The target is the bacterial addiction module toxin RelE.

Target sequence: MPSRRKTRVFKTSRFSRDAKKARISDVDLCEAIAQAMAGQADDLGGGVFKKRLNDNMHRSIVLAKGGRYWVYEYLFAKKDRDNIEPDELVAFRLLVKSYAGLTDLQIAQLVRAKHFVEICHDDTA

Starting nanobody, numbered sequentially along the chain: EVQLVESGGGLVQPGRSLTLSCAASGFTSDSFITGWYRQAPGKQRELVAAIIFFITFYADSVKGRFTISRDNAKNSIYLQMNSLRPEDTALYYCAAFGLRSHRFKLYWGQGTQVTVSS

Predicted starting complex, target first:
């Protein structure tokens, strides 16, 4: 029997605080991941994506682990900067490599310790 | 300002051990990931080991031989290197990733040389 595939989406604790300040809801973040999976995001390579949020007033850097796990890592307002710098992109790619090595148990530990917040629960009745 | 200073490198024979230390200053709670990287002559800099919050992490080539640890009270990161091999010869860098002034930054130390030779 094939196991059921499930997309899992997380925010870092810092991203969660920044999203709250920007009034970006979890519902908006979940829709944005669905759009990114459909190709509606800038693929920056190495598992790093840039996604427009909040009627294009904000941008997020989202890190994809194996296409099934997505981590919202960094939020910035378009009015403050247009893009990340090349050295920042190098750093995000290294972070993706680190996240790729995490086991499901280790991710659960990060959630329990409140370093990650899981969203987009696929709770169909 | 963030500063990272490595120490503990040297010349050792194969099979021996070394401990690298990294003294960190200027870090805030926004620094999430610390680690060790290495660069051998003519090669790209590669990850050796990292700590993501409290979770440790190793390149396949060093698993079972190297141990990363962090002492938050001393603001220090350590790499215990056992069963050293000639292919471990490299300049070893301490690194940290984090947000500072609304930018995601990667910080490097100056590096400490490890040479494993007969």
């Amino acid at each position: 029997m094939p196991s059921r595939r499930k997309t899992r989406v997380f925010k870092t604790s810092r991203f969660s605080r920044d999203a709250k300040k920007a009034r970006i809801s979890d519902v908006d973040l979940c829709e944005a991941i669905a759009q990114a999976m459909a190709g509606q995001a800038d693929d920056l390579g190495g598992g790093v994506f840039k996604k427009r949020l909040n009627d294009n007033m904000h941008r997020s850097i989202v890190l994809a682990k194996g296409g099934r796990y997505w981590v919202y890592e960094y939020l910035f307002a378009k009015k403050d900067r247009d893009n990340i710098e090349p050295d920042e992109l190098v750093a995000f790619r290294l972070l993706v490599k680190s996240y790729a090595g995490l086991t499901d148990l280790q991710i659960a530990q990060l959630v329990r310790a409140k370093h990650f917040v899981e969203i987009c629960h696929d709770d169909t009745a | 300002e963030v500063q990272l200073v490595e120490s503990g490198g040297g010349l050792v024979q194969p099979g021996r051990s070394l401990t690298l230390s990294c003294a960190a200053s200027g870090f805030t709670s926004d620094s999430f990931i610390t680690g060790w990287y290495r660069q051998a002559p003519g090669k790209q800099r590669e990850l050796v080991a990292a700590i993501i919050f409290f979770i440790t992490f190793y390149a396949d080539s060093v698993k079972g031989r190297f141990t990363i640890s962090r002492d938050n009270a001393k603001n220090s990161i350590y790499l215990q290197m056992n069963s050293l091999r000639p292919e471990d010869t490299a300049l070893y860098y301490c690194a940290a990733f984090g947000l500072r002034s609304h930018r995601f930054k990667l910080y490097w130390g100056q590096g400490t040389q490890v040479t494993v030779s007969s």

All structures and effects on binding described here are computed predictions, not laboratory measurements.

The first design makes the mutation F53->L in the binder's CDR2, and in silico it looks like a downgrade. F53 rests against the target's L110 and H115, whereas leucine only grazes them. The binder's neighboring F54 also loses its contact with H115, and salt bridges from CDR3 to the target's E85 and D87 disappear. The aromatic ring probably supplies reach and surface that the smaller side chain cannot. The starting design remains the incumbent.

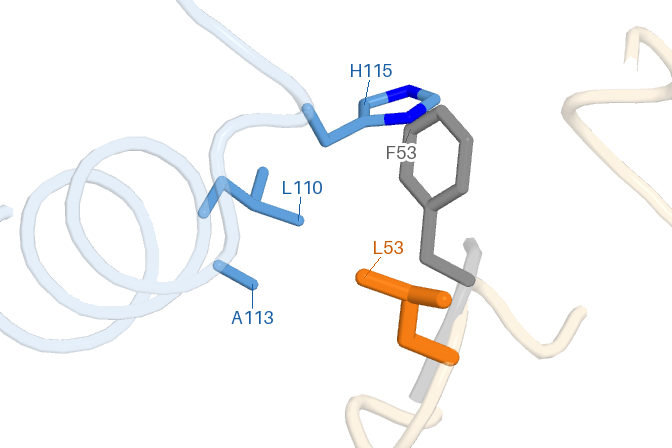
F53->L, with the old side chain in gray, the new one in orange and target residues L110, A113 and H115 in blue. Each close-up shows one of several predicted models, with close polar atoms joined by dashes; some don't hold up in repeat predictions, and the text doesn't count them.

If F104->V is made in CDR3, the design is predicted to match the incumbent, so the mutation is not kept. Phenylalanine lies against the target's A91, F92 and L95. Valine touches the target's Y74 and F92 and preserves the backbone hydrogen bond to E88. A smaller hydrophobic group can apparently make up for lost contacts by finding others.

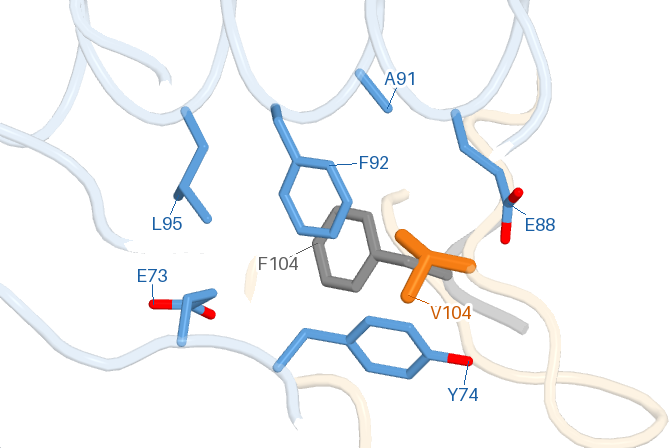
F104->V among target residues Y74, E88, A91, F92 and L95.

F57->H in CDR2 produces modelled binding equivalent to the incumbent's. The phenyl ring lies over the target's G101, while histidine finds no lasting partner. That contact seems to contribute little here, and with nothing gained, F57 stays.

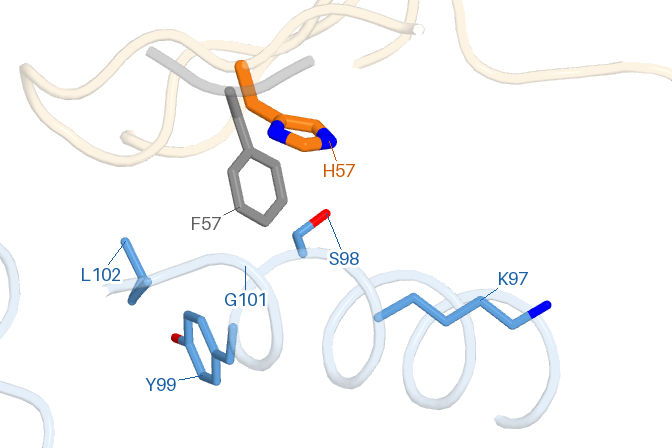
F57->H near target residues S98, G101 and L102.

The design with I55->L, also in CDR2, is a comparable hit in the prediction and is set aside. Isoleucine touches the target's L102, Q106 and L110, and its isomer keeps all but L102. This patch appears to tolerate a change in branching when size and hydrophobicity are preserved.

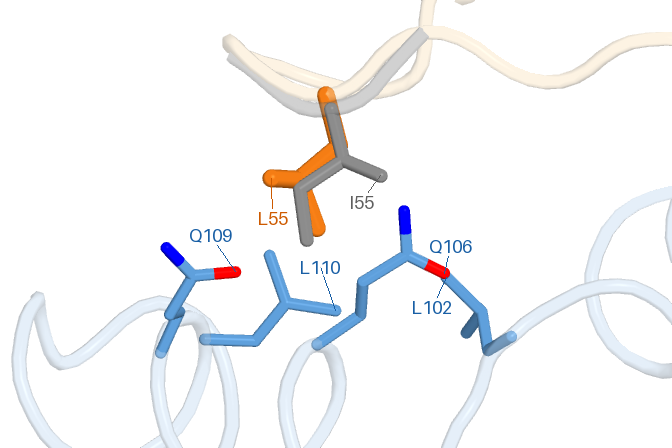
I55->L beside target residues L102, Q106, Q109 and L110.

The verdict on F97->L in CDR3 is that predicted binding is unaffected. Phenylalanine meets L94 and L95 on a target helix, and leucine meets A91 and L95 on the same face. Either nonpolar side chain seems able to cover this surface, and the incumbent stands.

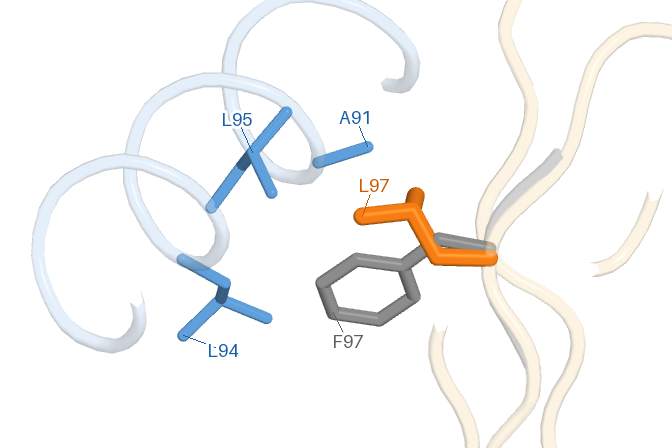
F97->L against target residues A91, L94 and L95.

Checked together in silico, F32->D in CDR1 and R103->E in CDR3 look like a wash. Binder position 32 has no stable target contact before or after. R103 forms salt bridges with the target's E85 and E88 but sits near the positive R81, while glutamate merely brushes the target's Y74. The whole binder also shifts, trading contacts elsewhere, so neither mutation can be judged alone. Both are dropped.

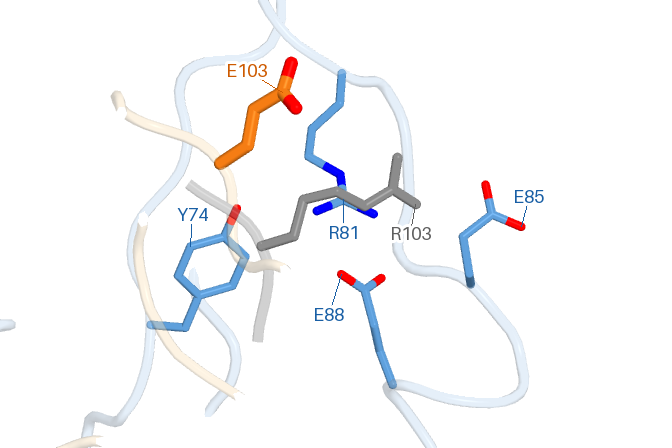
R103->E with target residues Y74, R81, E85 and E88.

If R103->Y goes ahead alone, the incumbent is expected to be matched as a binder. Tyrosine gives up the salt bridges to the target's E85 and E88, but it removes the like charge beside R81 and leans against that residue instead. The loss and the relief plausibly cancel. R103 is retained.

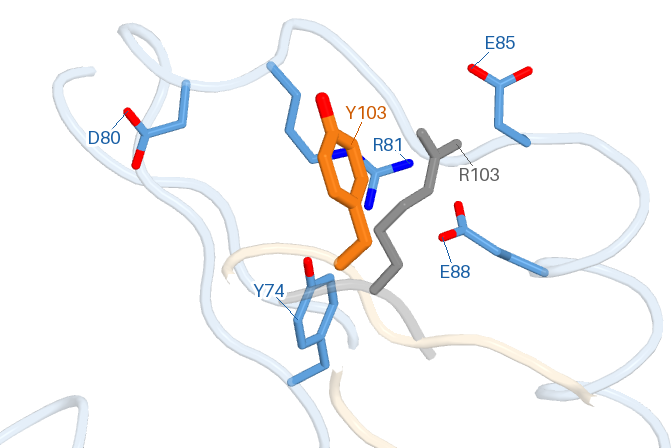
R103->Y with target residues Y74, R81, E85 and E88.

L99->F in CDR3 produces tighter predicted binding than the incumbent's. Both side chains contact the target's R14 and Y74, so the gain probably lies in the quality of the fit: a flat ring offers more surface to an arginine and a tyrosine than leucine does. Although the binder's D30 loses its salt bridge to R14, this design becomes the incumbent.

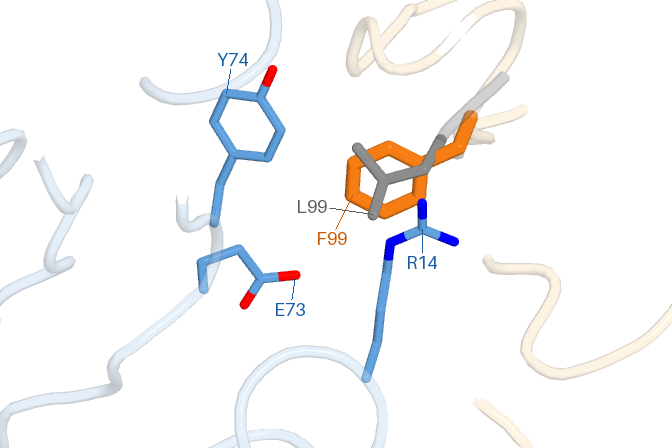
L99->F beside target residues R14, E73 and Y74.

The design with F54->Y in CDR2 is computed to be a weaker hit and is discarded. F54 nestles among the target's Q109, L110, A113 and H115. Tyrosine hydrogen-bonds to the backbone of Q109 but keeps close packing only with A113 and H115. The new bond apparently does not repay the lost nonpolar contact and the cost of taking a hydroxyl out of water.

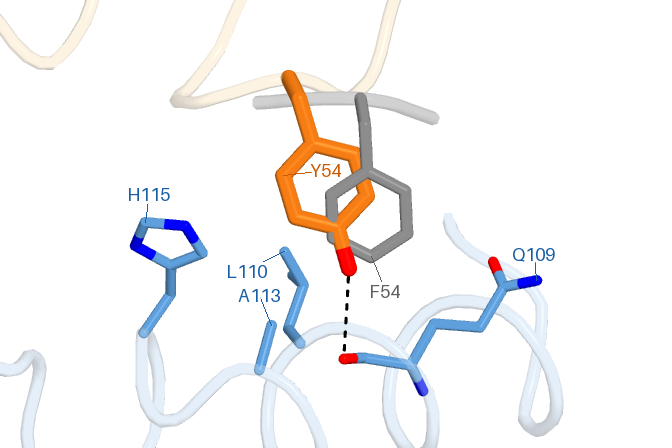
F54->Y among target residues Q109, L110, A113 and H115.

For H102->N in CDR3, the bottom line is improved binding in the model. Histidine makes a backbone hydrogen bond to the target's Y74. Asparagine keeps it, adds one to the target's R81 and settles against Y74. The smaller polar side chain may let the loop sit closer to the target strand. N102 joins F99 in the incumbent.

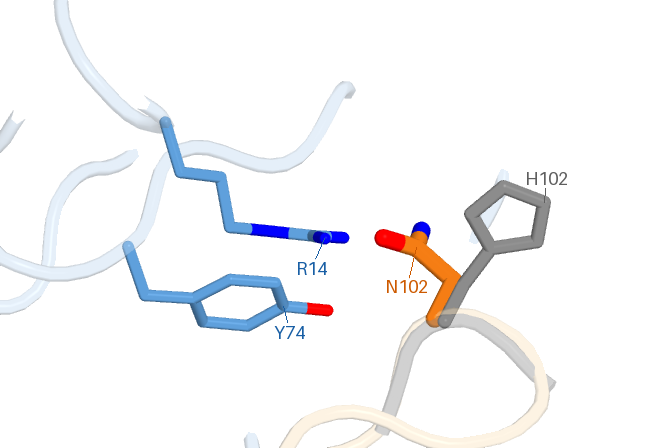
H102->N beside target residues R14 and Y74.

Tested in silico, F99->D looks like a downgrade. Aspartate forms a salt bridge with the target's R14 but forfeits the ring's contact with both R14 and Y74. Together with the earlier leucine, this suggests that the site rewards broad packing more than charge pairing, perhaps because a carboxylate is costly to desolvate. F99 stays.

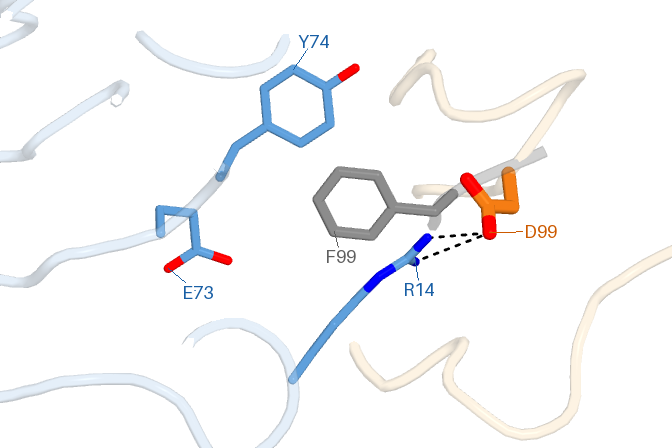
F99->D beside target residues R14, E73 and Y74.

If F104->N is made, the incumbent is predicted to remain the better binder. Asparagine touches the target's Y74, E88 and F92 and adds a hydrogen bond to E88, but it leaves A91 and L95. Valine leaves those same residues without penalty, so the likelier fault is a polar amide in largely hydrophobic surroundings. The mutation is rejected.

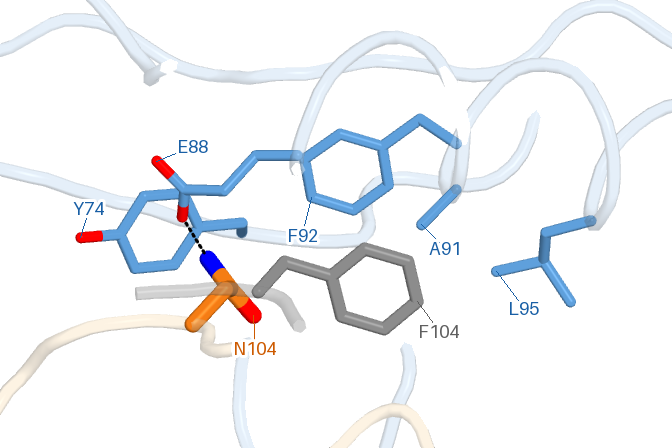
F104->N among target residues Y74, E88, A91, F92 and L95.

F54->Q and I55->N together produce looser modelled binding, and neither is kept. The original pair covers the target's L102, Q106, Q109, L110, A113 and H115. Glutamine holds no stable contact, and asparagine only skims L102, Q109 and L110. This part of CDR2 appears to depend on hydrophobic bulk, though the loss cannot be apportioned between the mutations.

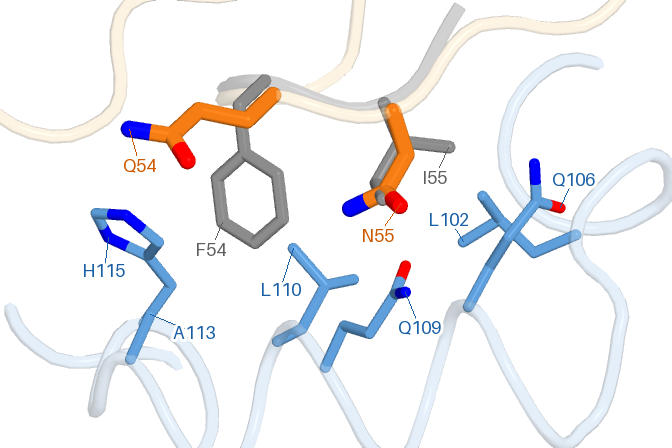
F54->Q and I55->N with target residues L102, Q106, Q109, L110, A113 and H115.

The design with R103->D is a weaker predicted hit than the incumbent, which stands. Arginine now lies along the target's R81 and E88, whereas the short aspartate scarcely reaches Y74 and R81. The binder's F104 also loses its backbone hydrogen bond to E88. Since tyrosine is tolerated here, as is glutamate in a shifted double mutant, the cause may be lost reach and a disturbed loop more than the missing positive charge.

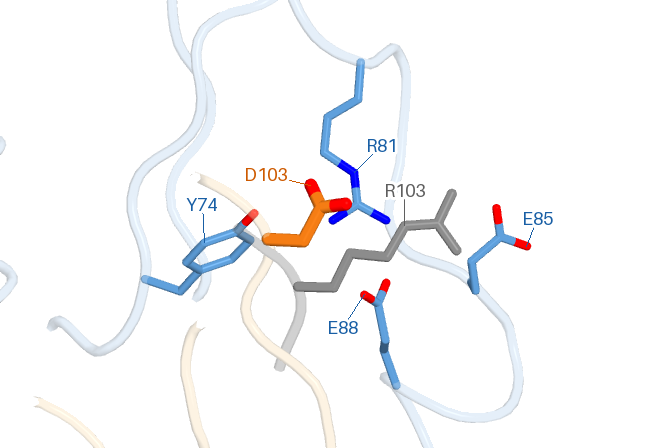
R103->D with target residues Y74, R81, E85 and E88.

The verdict on I52->M in CDR2 is improved predicted binding. Isoleucine contacts the target's S98 and Y99, and methionine contacts Y99 and L102. Elsewhere the binder's T56 gains a backbone hydrogen bond to the target's Q106, and its F99 and W108 reach the target's F92 and L94 respectively, although its I55 leaves L102. The flexible, unbranched chain may let the whole surface seat better. M52 is carried forward.

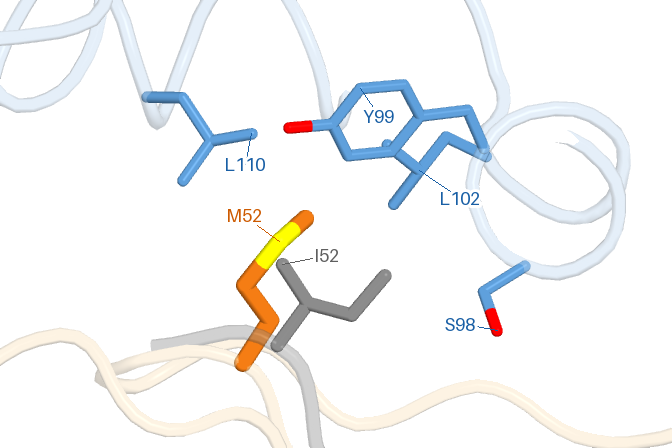
I52->M among target residues S98, Y99, L102 and L110.

Checked in silico, F32->E in CDR1 looks like a step down and is not adopted. Neither side chain has a lasting contact with the target, so direct contacts do not explain the result. The effect may be indirect, since the recently gained contacts of the binder's T56 and W108 both vanish.

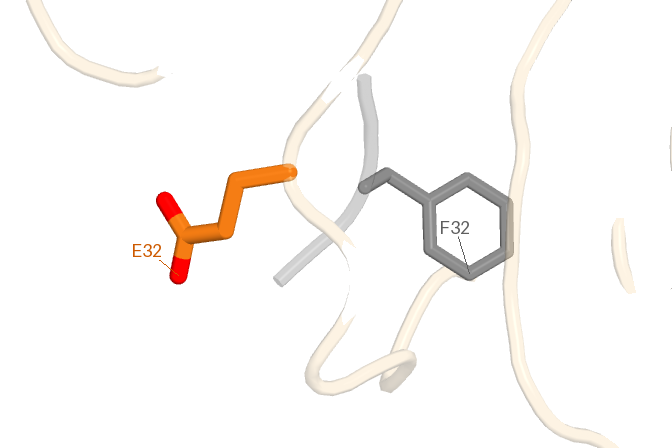
F32->E, with no target residue near enough to be drawn.

If I33->L in CDR1 and F104->L in CDR3 go ahead together, the incumbent is expected to be outperformed. Binder position 33 stays in light contact, now brushing the target's S98 and Y99 as well as L95. L104 keeps the target's A91 and F92 but gives up L95 and the backbone hydrogen bond to E88. The binder's F32 now rests on L95, its L106 reaches L94, and its M52 exchanges L102 for F116. The benefit may come from this wider repacking, and neither mutation can be credited alone. Both enter the incumbent.

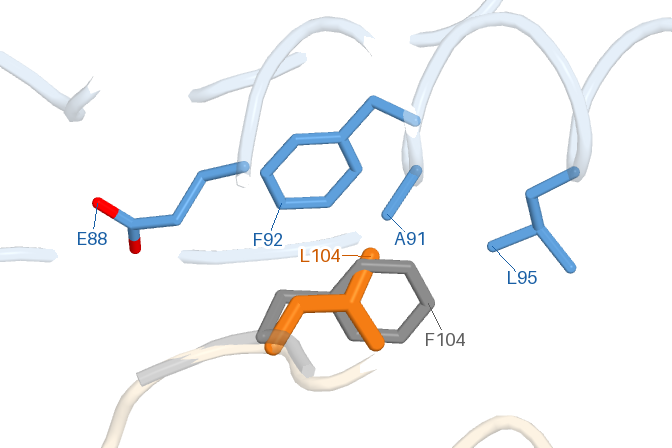
F104->L among target residues E88, A91, F92 and L95.

F32->E, made again in this new incumbent, produces far looser predicted binding and is rejected. This time the mutation removes a ring that lies against the target's L95, and glutamate finds no partner. The binder's Y37 also loses the target's L94, and its M52 loses Y99 and F116. The same mutation probably costs more now because the position has become part of the hydrophobic interface.

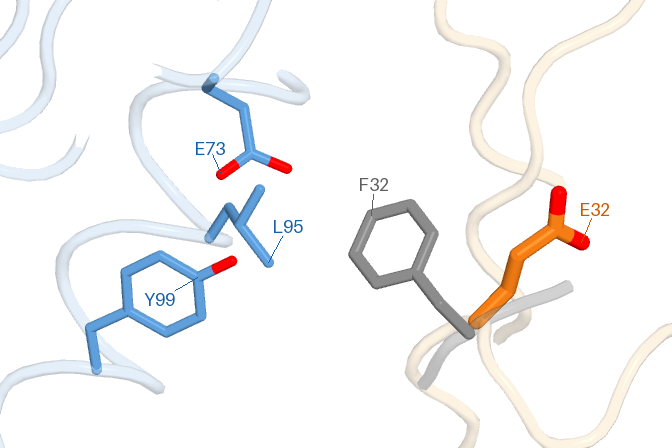
F32->E near target residues E73, L95 and Y99.

The best design overall carries I33->L, I52->M, L99->F, H102->N and F104->L. It is predicted to bind far better than the starting nanobody, and its interface is modelled with confidence.

Final sequence: EVQLVESGGGLVQPGRSLTLSCAASGFTSDSFLTGWYRQAPGKQRELVAAIMFFITFYADSVKGRFTISRDNAKNSIYLQMNSLRPEDTALYYCAAFGFRSNRLKLYWGQGTQVTVSS

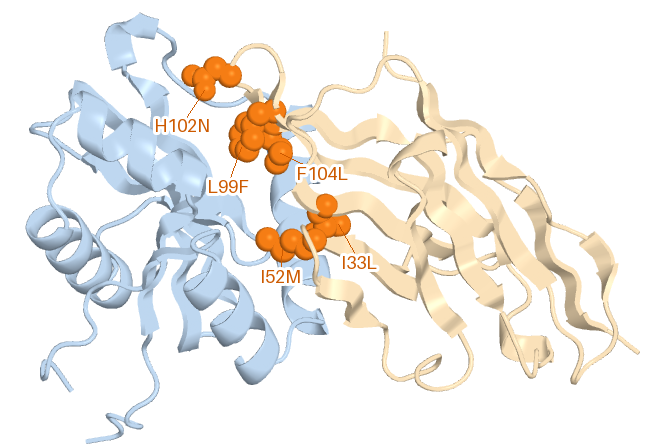
The final complex, with the target in pale blue, the binder in pale orange and the side chains that differ from the start as orange spheres.

Against RelE, the predictions favor a binder that covers two largely hydrophobic helical patches. The first, around the target's Y99, L110, A113 and the adjoining H115, is served by CDR2. The preferred binder residues are methionine at 52, phenylalanine at 53 and 54, and isoleucine or leucine at 55, with a backbone hydrogen bond from T56 to the target's Q106. The second, formed by the target's A91, F92, L94 and L95, is covered by the binder's F32, F97, L104 and L106, helped by framework residues Y37 and W108. Binder positions 97 and 104 do well with nonpolar side chains that need not be aromatic, and leucine at 104 is favored in combination with leucine at 33.

Beside the target's R14 and Y74, the predictions favor an aromatic ring at binder position 99 and asparagine at 102, while position 103 accepts arginine or tyrosine. They disfavor a smaller side chain at 53, a hydroxyl at 54, amides at 54 and 55 together or at 104, aspartate at 99 or 103, and glutamate at 32. In these models, a new hydrogen bond or salt bridge does not make up for the hydrophobic packing given up to form it.